Side-chain swaps in a minibinder against a VapC family toxin

The target was a type II toxin-antitoxin system VapC family toxin from Caldilineaceae, with the sequence: MNSPVCVDASFALKLVLAETHSDLVEAMWRGWIQQDVEIYAPAHLAFECTSVIRNHVYRKEITSEAGNEAFRSLHAQPISLIDPEVLNQRAWELAKQYQRPTAYDAYYLAAAELLNCELWTADRRLARAVIGSFPLLRLVGVDATAT

The starting minibinder, 86 residues long, had the sequence: MKMFFPPDMPPEEALRLGERLVRLAERDLRGLTSGDVVRIRMVIAMFSKVRRGFRRYVRRRGADPERSRRILRRLREVIEELRRLL

This is the structural model for those sequences.
């Protein structure tokens, strides 16, 4: 079996919202699906993405109709959700290690450690916080290259 | 998006997911050493929950008995091996 991959909300949202690097993320996603690569995330991915899409609609950055479609499309993606309970202790430790004000993003780091697989993110702040010391992290636009 | 083994999952899909999670657990075991205690405990916790969830699914919904027993046995064996690394 191919190694799985973990993604966070910033990566997954580029799939359903037109943002910088959405074309690259879409191509990566297609490749993963075609190669039968399993995609994982902590279950709060769903909560986080739902909230971001709702915020875009509320702020009138997209229409209500576009928000409904983005929500439906995201929910339909083949992402396997890990129960965050198994990640609690490690996420706590990682948040301390990387001086995060909340443990929120540390659950994604813990999930990648659990599966010993890459974590793909589009969040530059997270990448800067752990660059050079969390070797599983990959940043869209930096670690994704055309070949 | 899915949590593992929701009650309305078709049985063949649940069997394939269980078999895939066995392979993932075996991969994790091969990549771990006794010094990796935090990760070992986290992996044990995950696959223990996976095993309990699959057993619950099979009791309630039913699935091919031989494949089901094999999935449960393989997960137990991997969890036991991981515990020996602690």
């Amino acid at each position: 079996m191919n190694s799985p991959v973990c993604v966070d909300a910033s990566f997954a949202l580029k799939l359903v919202l037109a943002e910088t690097h959405s074309d690259l993320v879409e191509a990566m996603w297609r490749g993963w699906i075609q190669q039968d690569v399993e995609i994982y995330a902590p279950a709060h991915l769903a909560f986080e993405c739902t909230s971001v899409i709702r915020n875009h609609v509320y702020r009138k950055e997209i229409t209500s109709e576009a928000g409904n479609e983005a929500f439906r499309s995201l929910h339909a993606q083949p992402i396997s959700l890990i129960d965050p309970e198994v990640l609690n202790q490690r996420a706590w430790e990682l948040a301390k290690q990387y001086q995060r004000p909340t443990a929120y993003d540390a659950y994604y780091l813990a999930a990648a450690e659990l599966l010993n697989c890459e974590l793909w993110t589009a969040d530059r702040r997270l990448a800067r916080a752990v660059i050079g010391s969390f070797p599983l992290l990959r940043l869209v636009g930096v670690d994704a290259t055309a070949t | 998006m899915k949590m593992f083994f929701p009650p309305d999952m078709p049985p063949e899909e649940a069997l394939r997911l269980g078999e895939r999670l066995v392979r993932l657990a075996e991969r994790d075991l091969r990549g771990l050493t006794s010094g990796d205690v935090v990760r070992i405990r986290m992996v044990i916790a995950m696959f223990s929950k996976v095993r309990r969830g699959f057993r619950r699914y099979v009791r309630r919904r039913g699935a091919d008995p031989e494949r089901s027993r094999r999935i449960l046995r393989r997960l137990r064996e991997v969890i036991e091996e991981l515990r020996r690394l602690l």

All structures and binding outcomes described here were computed, not measured.

The first step made two swaps in the binder's second helix, Val38Ser/Met46Phe. Binding-wise, the variant was predicted to be improved. Val38 had rested against target Arg90, whereas Ser38 hydrogen-bonded to target Glu93. Met46 had lain against target Leu114 and Leu115; Phe46 kept Leu114 and reached target Ile82 and Val86. The ring may have filled this hydrophobic patch better, although the effects of the swaps were not separated. Both entered the running best.

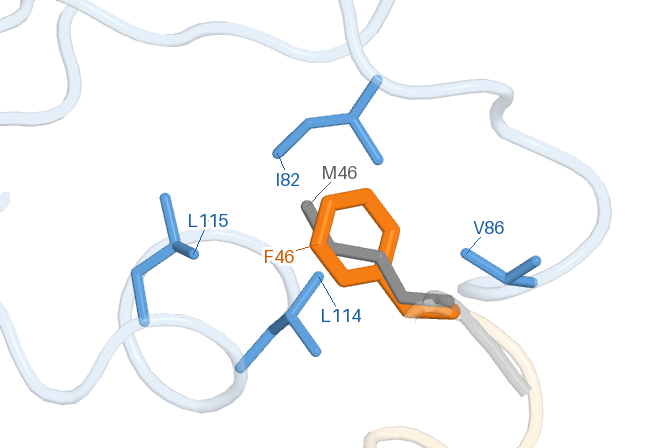
Met46Phe beside target Ile82, Val86, Leu114 and Leu115, with the old side chain gray, the new one orange and target residues blue. Only one of the repeated predictions is pictured each time, with dashes for its possible hydrogen bonds; the text follows the consensus of the predictions, so the two can differ.

Taken as a pair, Lys2Gln/Phe46Ile appeared to disfavor predicted binding strongly and was dropped. The variant could not be placed reliably on the target, so its contacts were unknown. Lys2, in the binder's N-terminal loop, had bonded through its backbone, which made the loss of the Phe46 ring the likelier, though unproven, cause.

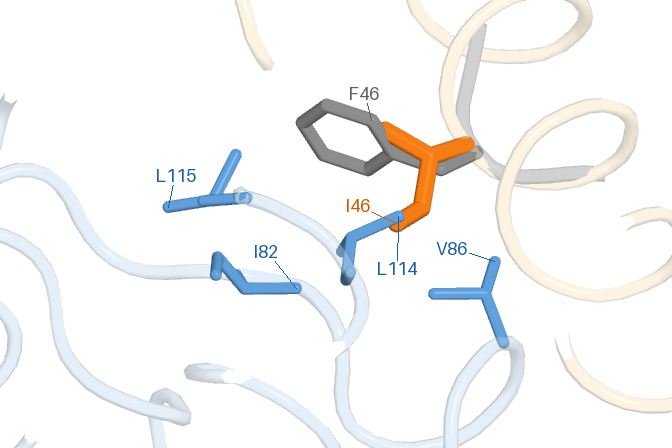
Phe46Ile, laid onto the earlier design's pose, with target Ile82, Val86, Leu114 and Leu115.

In the modelled complex, the Lys2Arg variant bound about as favorably as the running best and was not kept. Arginine made the same backbone hydrogen bonds to target Ile79 and Leu81 as lysine had, and such bonds require no particular side chain.

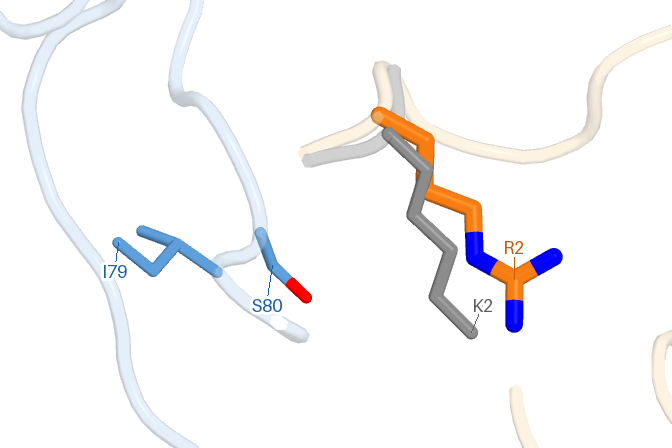
Lys2Arg beside target Ile79 and Ser80.

The next swap, Asp28Leu in the binder's first helix, improved predicted binding. Aspartate had only grazed target Leu114, Leu115 and Asn116, whereas leucine settled against Leu115. Replacing a charge beside these target leucines with a nonpolar group plausibly outweighed the loss of a hydrogen bond from binder Arg27 to the backbone of target Asn116. Leu28 was carried forward.

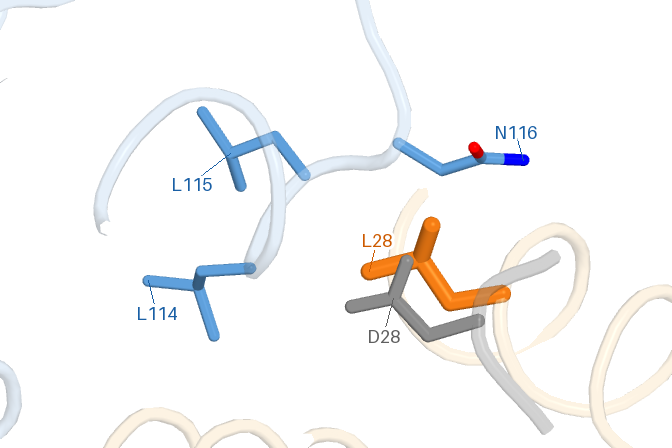
Asp28Leu beside target Leu114, Leu115 and Asn116.

Taken together, Met3Leu/Ser38Thr appeared neutral for computed binding and was not adopted. In the binder's loop, Met3 had leaned on target Leu81 and Asp83, while the shorter leucine scarcely reached Leu81. Thr38 met target Arg90, which Ser38 by then only brushed. A small loss and a small gain may have cancelled, or neither may have mattered.

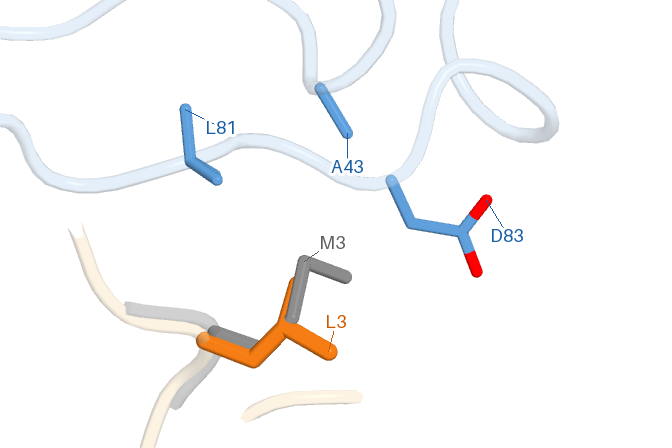
Met3Leu beside target Ala43, Leu81 and Asp83.

Lys2Arg was tried again, now alongside Leu28, and in the modelled complex it bound about as favorably as the running best. The backbone pairing with target Ile79 and Leu81 was again unaltered, and lysine stayed.

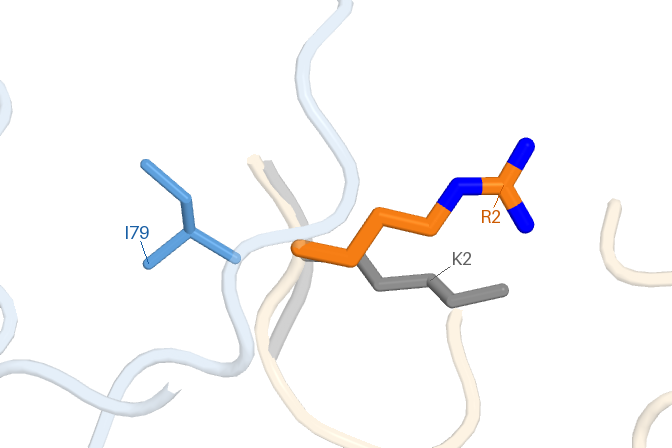
Lys2Arg beside target Ile79.

Binding-wise, the Phe4Met/Leu28Pro variant was predicted to be impaired, and it was rejected. In the binder's loop, Met4 retained the contact of Phe4 with target Tyr40 but not that with target Ser80. Pro28 gave up target Leu115 and only skimmed target Asn116, while binder Arg39 lost its hydrogen bond to the backbone of target Glu113. Proline may also have strained the first helix, but either swap could have contributed.

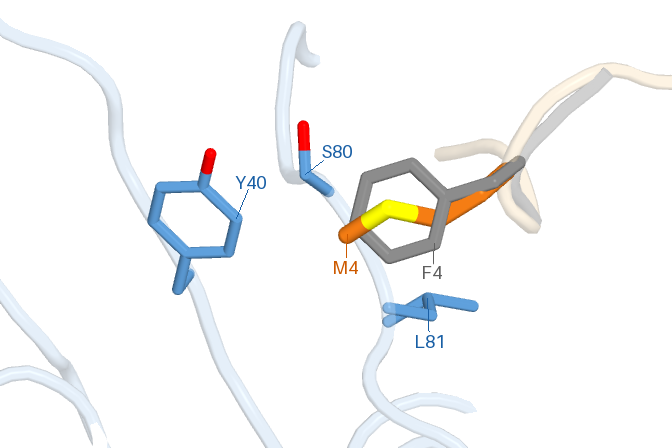
Phe4Met beside target Tyr40, Ser80 and Leu81.

Taken on its own, Leu24Ala appeared to disfavor predicted binding and was discarded. From the binder's first helix, Leu24 had touched Met1 and Pro4 at the target's N-terminus. Alanine made no lasting contact, which suggested that a methyl group was too short to span the gap.

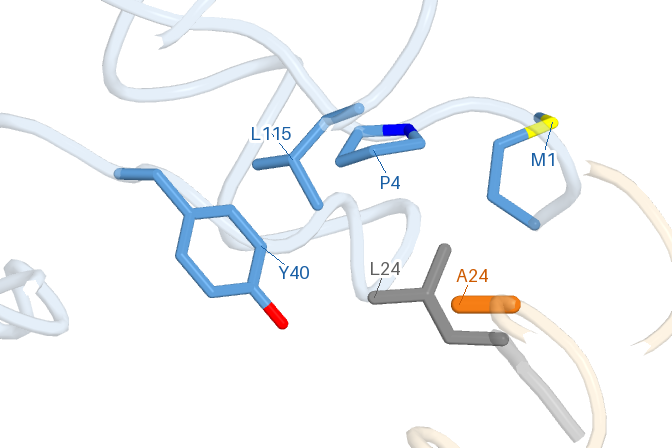
Leu24Ala with target Met1, Pro4, Tyr40 and Leu115.

In the computed complex, the Leu28Lys variant bound far less favorably than the running best, so leucine was retained. Lysine exchanged the contact with target Leu115 for one with target Leu114 and hydrogen-bonded to the backbone of target Glu113. The binder shifted, its Arg39 lost its own bond to that backbone, and its Phe4 and Leu24 parted from target Ser80 and Met1, respectively. A charge here was apparently accommodated only at the expense of contacts elsewhere.

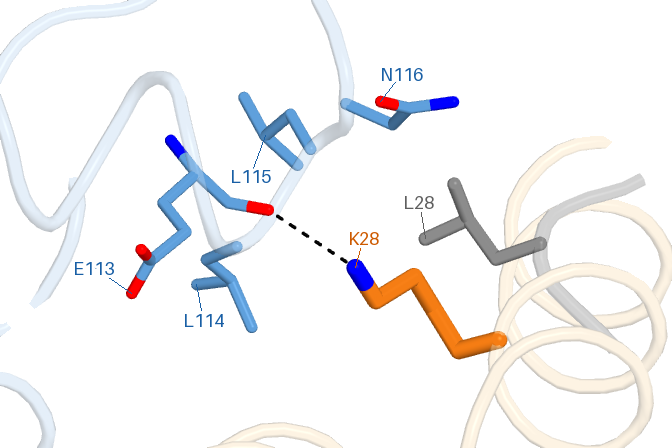
Leu28Lys with target Glu113, Leu114, Leu115 and Asn116.

The following step, Lys2Arg/Leu21Gln, improved predicted binding, and both swaps joined the running best. Arg2 preserved the backbone pairing. In the binder's first helix, Leu21 had hardly reached target Tyr40, whereas the glutamine amide hydrogen-bonded to it; binder Met1 also gained contact with target His75. Because Lys2Arg alone had been neutral in the same design, the gain most likely came from Gln21.

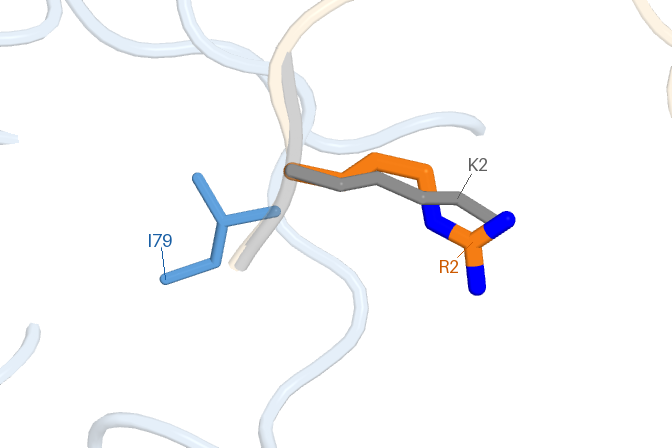
Lys2Arg next to target Ile79.

Taken on its own, Ala63Gly appeared binding-neutral in the prediction and was not kept. Neither residue at this binder loop position made sustained contact with the target, so removing the methyl group presumably took nothing from the interface.

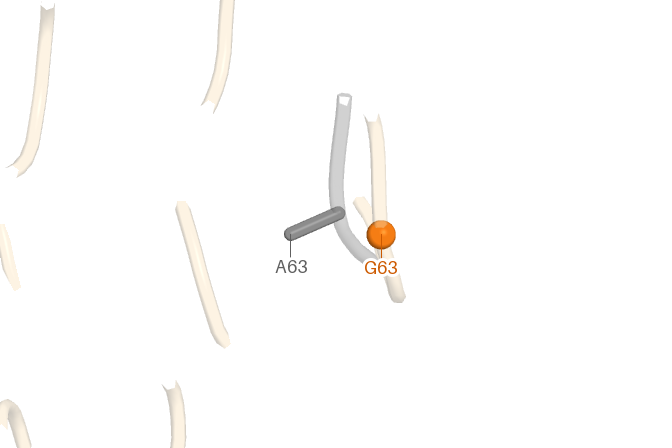
Ala63Gly, with no target residue near enough to be drawn.

Modelled with the target, the Met3Lys variant bound about as favorably as the running best, which remained in place. Lysine lost the methionine's contacts with target Leu81 and Asp83 and formed no stable replacements. As with leucine earlier, the result implied that this side chain contributed little.

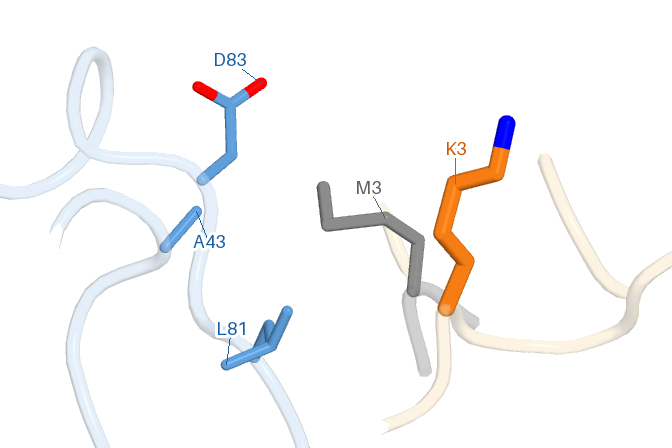
Met3Lys beside target Ala43, Leu81 and Asp83.

Binding-wise, the Arg2Lys/Ser38His variant was predicted to be essentially unchanged, and it was set aside. Binder position 2 paired as before. Where Ser38 had been almost out of reach, histidine lay against target Arg90 and hydrogen-bonded to target Glu113. The contacts did not explain why these additions brought no gain.

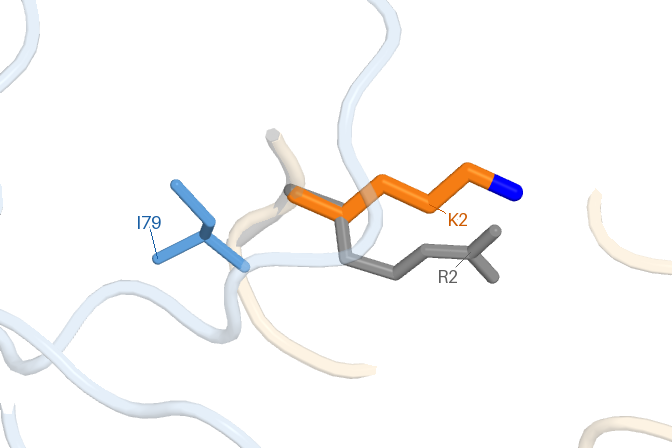
Arg2Lys beside target Ile79.

By itself, Arg20Tyr appeared neutral for predicted binding and was not carried forward. In the binder's first helix, Arg20 had formed a salt bridge with target Glu38. Tyrosine instead rested against target Glu38 and Met1, while binder Arg2 took up a salt bridge to the same glutamate, possibly compensating.

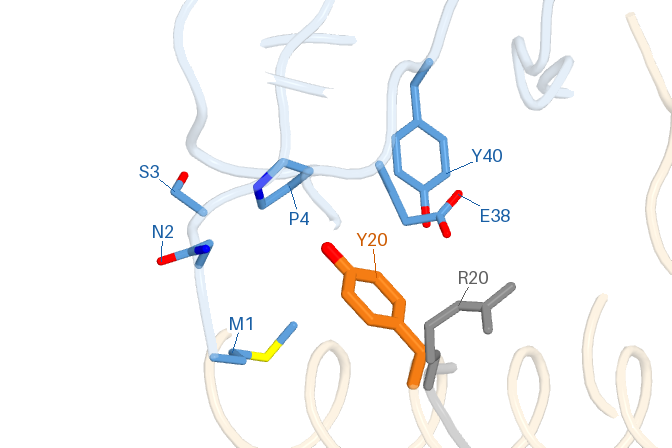
Arg20Tyr with target residues including Met1, Pro4, Glu38 and Tyr40.

In the modelled complex, the Arg2Leu/Gln21Arg variant bound about as favorably as the running best and did not replace it. Even leucine maintained the backbone bonds at binder position 2. Arg21 kept the hydrogen bond to target Tyr40, adding another to target Ser80 and a salt bridge to target Glu38. The cost of ordering a long, charged side chain and stripping it of water may have offset these additions.

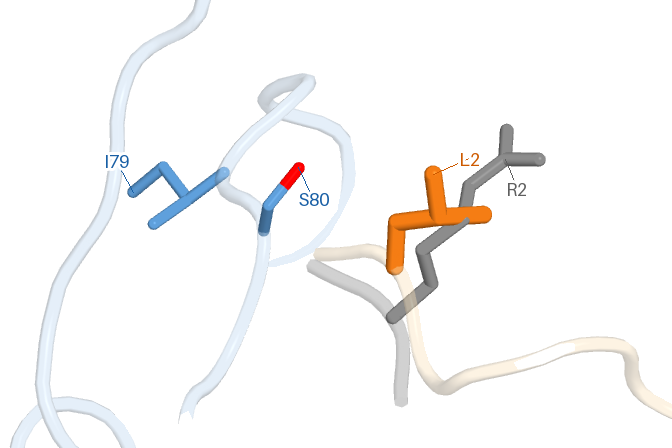
Arg2Leu beside target Ile79 and Ser80.

The Arg20Tyr/Leu24Gln step left predicted binding about unchanged, and neither swap was kept. Tyr20 stayed against target Glu38 without the salt bridge. Gln24 traded the leucine's contact with target Pro4 for a hydrogen bond to target Tyr40, suggesting that a polar contact could stand in for a nonpolar one here.

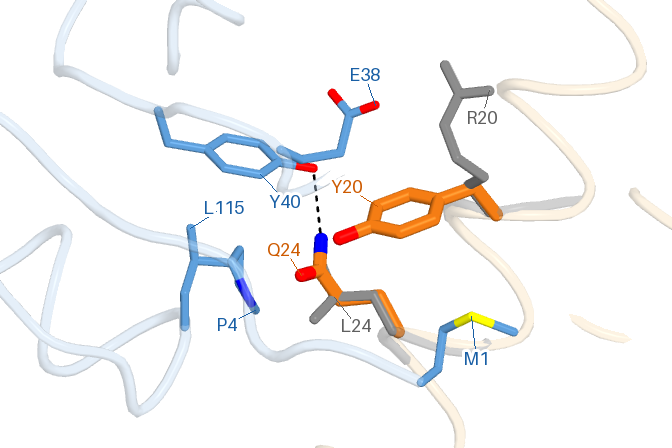
Leu24Gln and Arg20Tyr with target Met1, Pro4, Glu38, Tyr40 and Leu115.

In combination, Leu24Trp/Met42Tyr appeared to disfavor predicted binding strongly and was rejected. No dependable arrangement of the complex emerged. Binder Leu24 had touched target Pro4, and Met42, in the second helix, had fitted among target Arg90, Glu113 and Leu114. Bulky, rigid rings may have crowded either site, but the two effects could not be told apart.

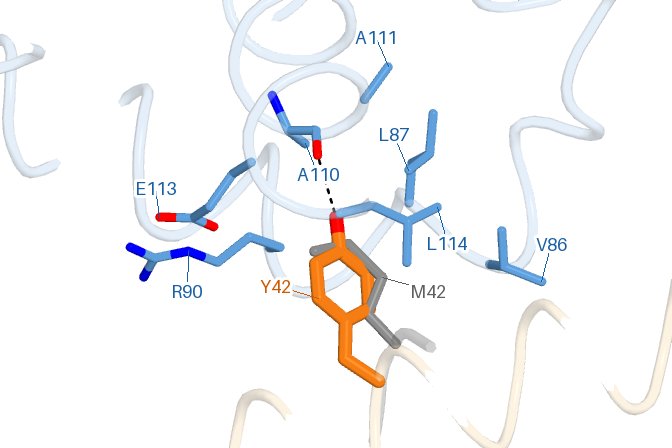
Met42Tyr with target residues including Leu87, Arg90, Glu113 and Leu114.

In the computed complex, the Arg39Lys/Lys49Gly variant bound less favorably than the running best and was dropped. Both positions lay in the binder's second helix. Lys39 reproduced the arginine's hydrogen bond to the backbone of target Glu113, but Gly49 lost the salt bridges to target Asp83 and Glu85 and the contact with target Val86. That loss, perhaps with glycine's tendency to loosen helices, was the more plausible cause, though it was not tested alone.

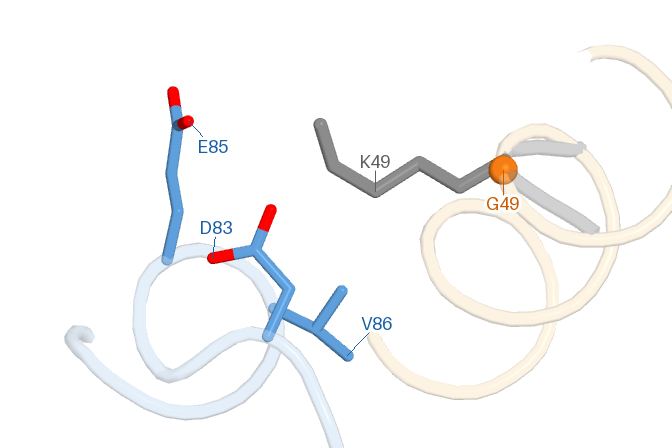
Lys49Gly beside target Asp83, Glu85 and Val86.

Binding-wise, the Leu24Asn variant was predicted to be about unchanged, and it was not adopted. Asparagine relinquished target Pro4 but hydrogen-bonded to target Glu38 and Tyr40, while binder Arg20 gained a salt bridge to target Asp36. Like glutamine, and unlike alanine, it still engaged the target, which probably explained its tolerance.

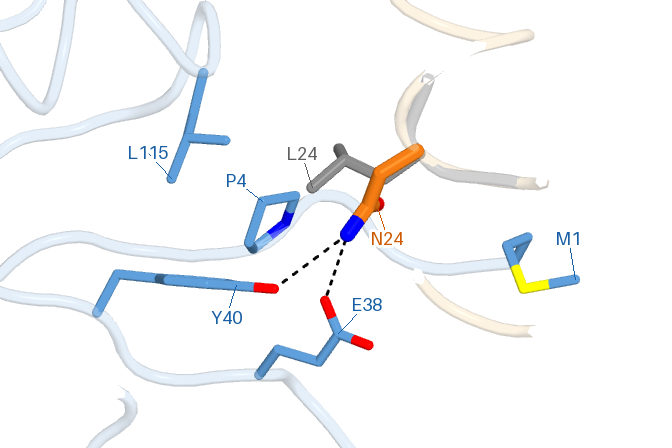
Leu24Asn with target Met1, Pro4, Glu38, Tyr40 and Leu115.

The best design overall carried Lys2Arg/Leu21Gln/Asp28Leu/Val38Ser/Met46Phe. Its interface was modelled with confidence, and its predicted binding was far better than that of the starting design. Its sequence was: MRMFFPPDMPPEEALRLGERQVRLAERLLRGLTSGDVSRIRMVIAFFSKVRRGFRRYVRRRGADPERSRRILRRLREVIEELRRLL

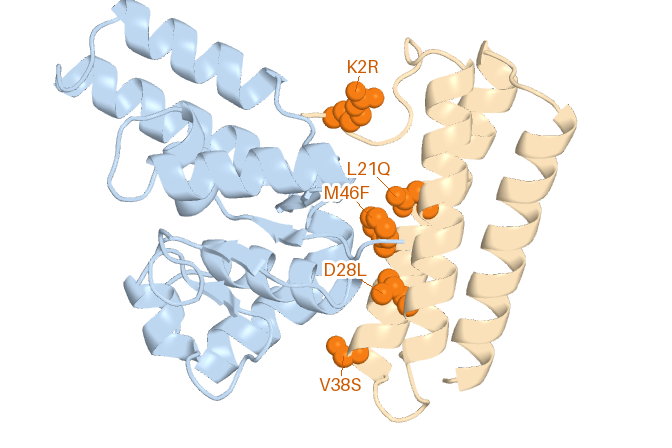
The final complex, with the target pale blue, the binder pale orange and the side chains that differ from the start as orange spheres.

Overall, the predictions favored nonpolar binder side chains over the target patch formed by Ile82, Val86, Leu114 and Leu115. The clearest case was leucine at binder position 28, which surpassed both aspartate and lysine. Binder Phe46, only ever changed alongside another residue, covered the same patch together with Met42, Val43 and Ala45. Around it, the favored design placed polar partners: a hydrogen-bonding side chain at position 21 for target Tyr40, a basic one at 39 for the backbone of target Glu113, and Lys49 for target Asp83 and Glu85.

In the binder's N-terminal loop, Met1, which was never varied, nestled among target residues including Leu45, Leu74, Ile79 and Leu81, Phe4 lay against target Ser80, and position 2 paired through its backbone whether it was lysine, arginine or leucine. Position 24 appeared to need a medium-sized side chain, polar or not, that reached the target. Positions 3, 20, 38 and 63 were permissive, and extra contacts did not necessarily improve predicted binding. The predictions argued against a charge at binder position 28 and truncation at 24 and, on the weaker evidence of paired swaps, against proline at 28, isoleucine at 46, glycine at 49 and large aromatic rings at 24 and 42 together.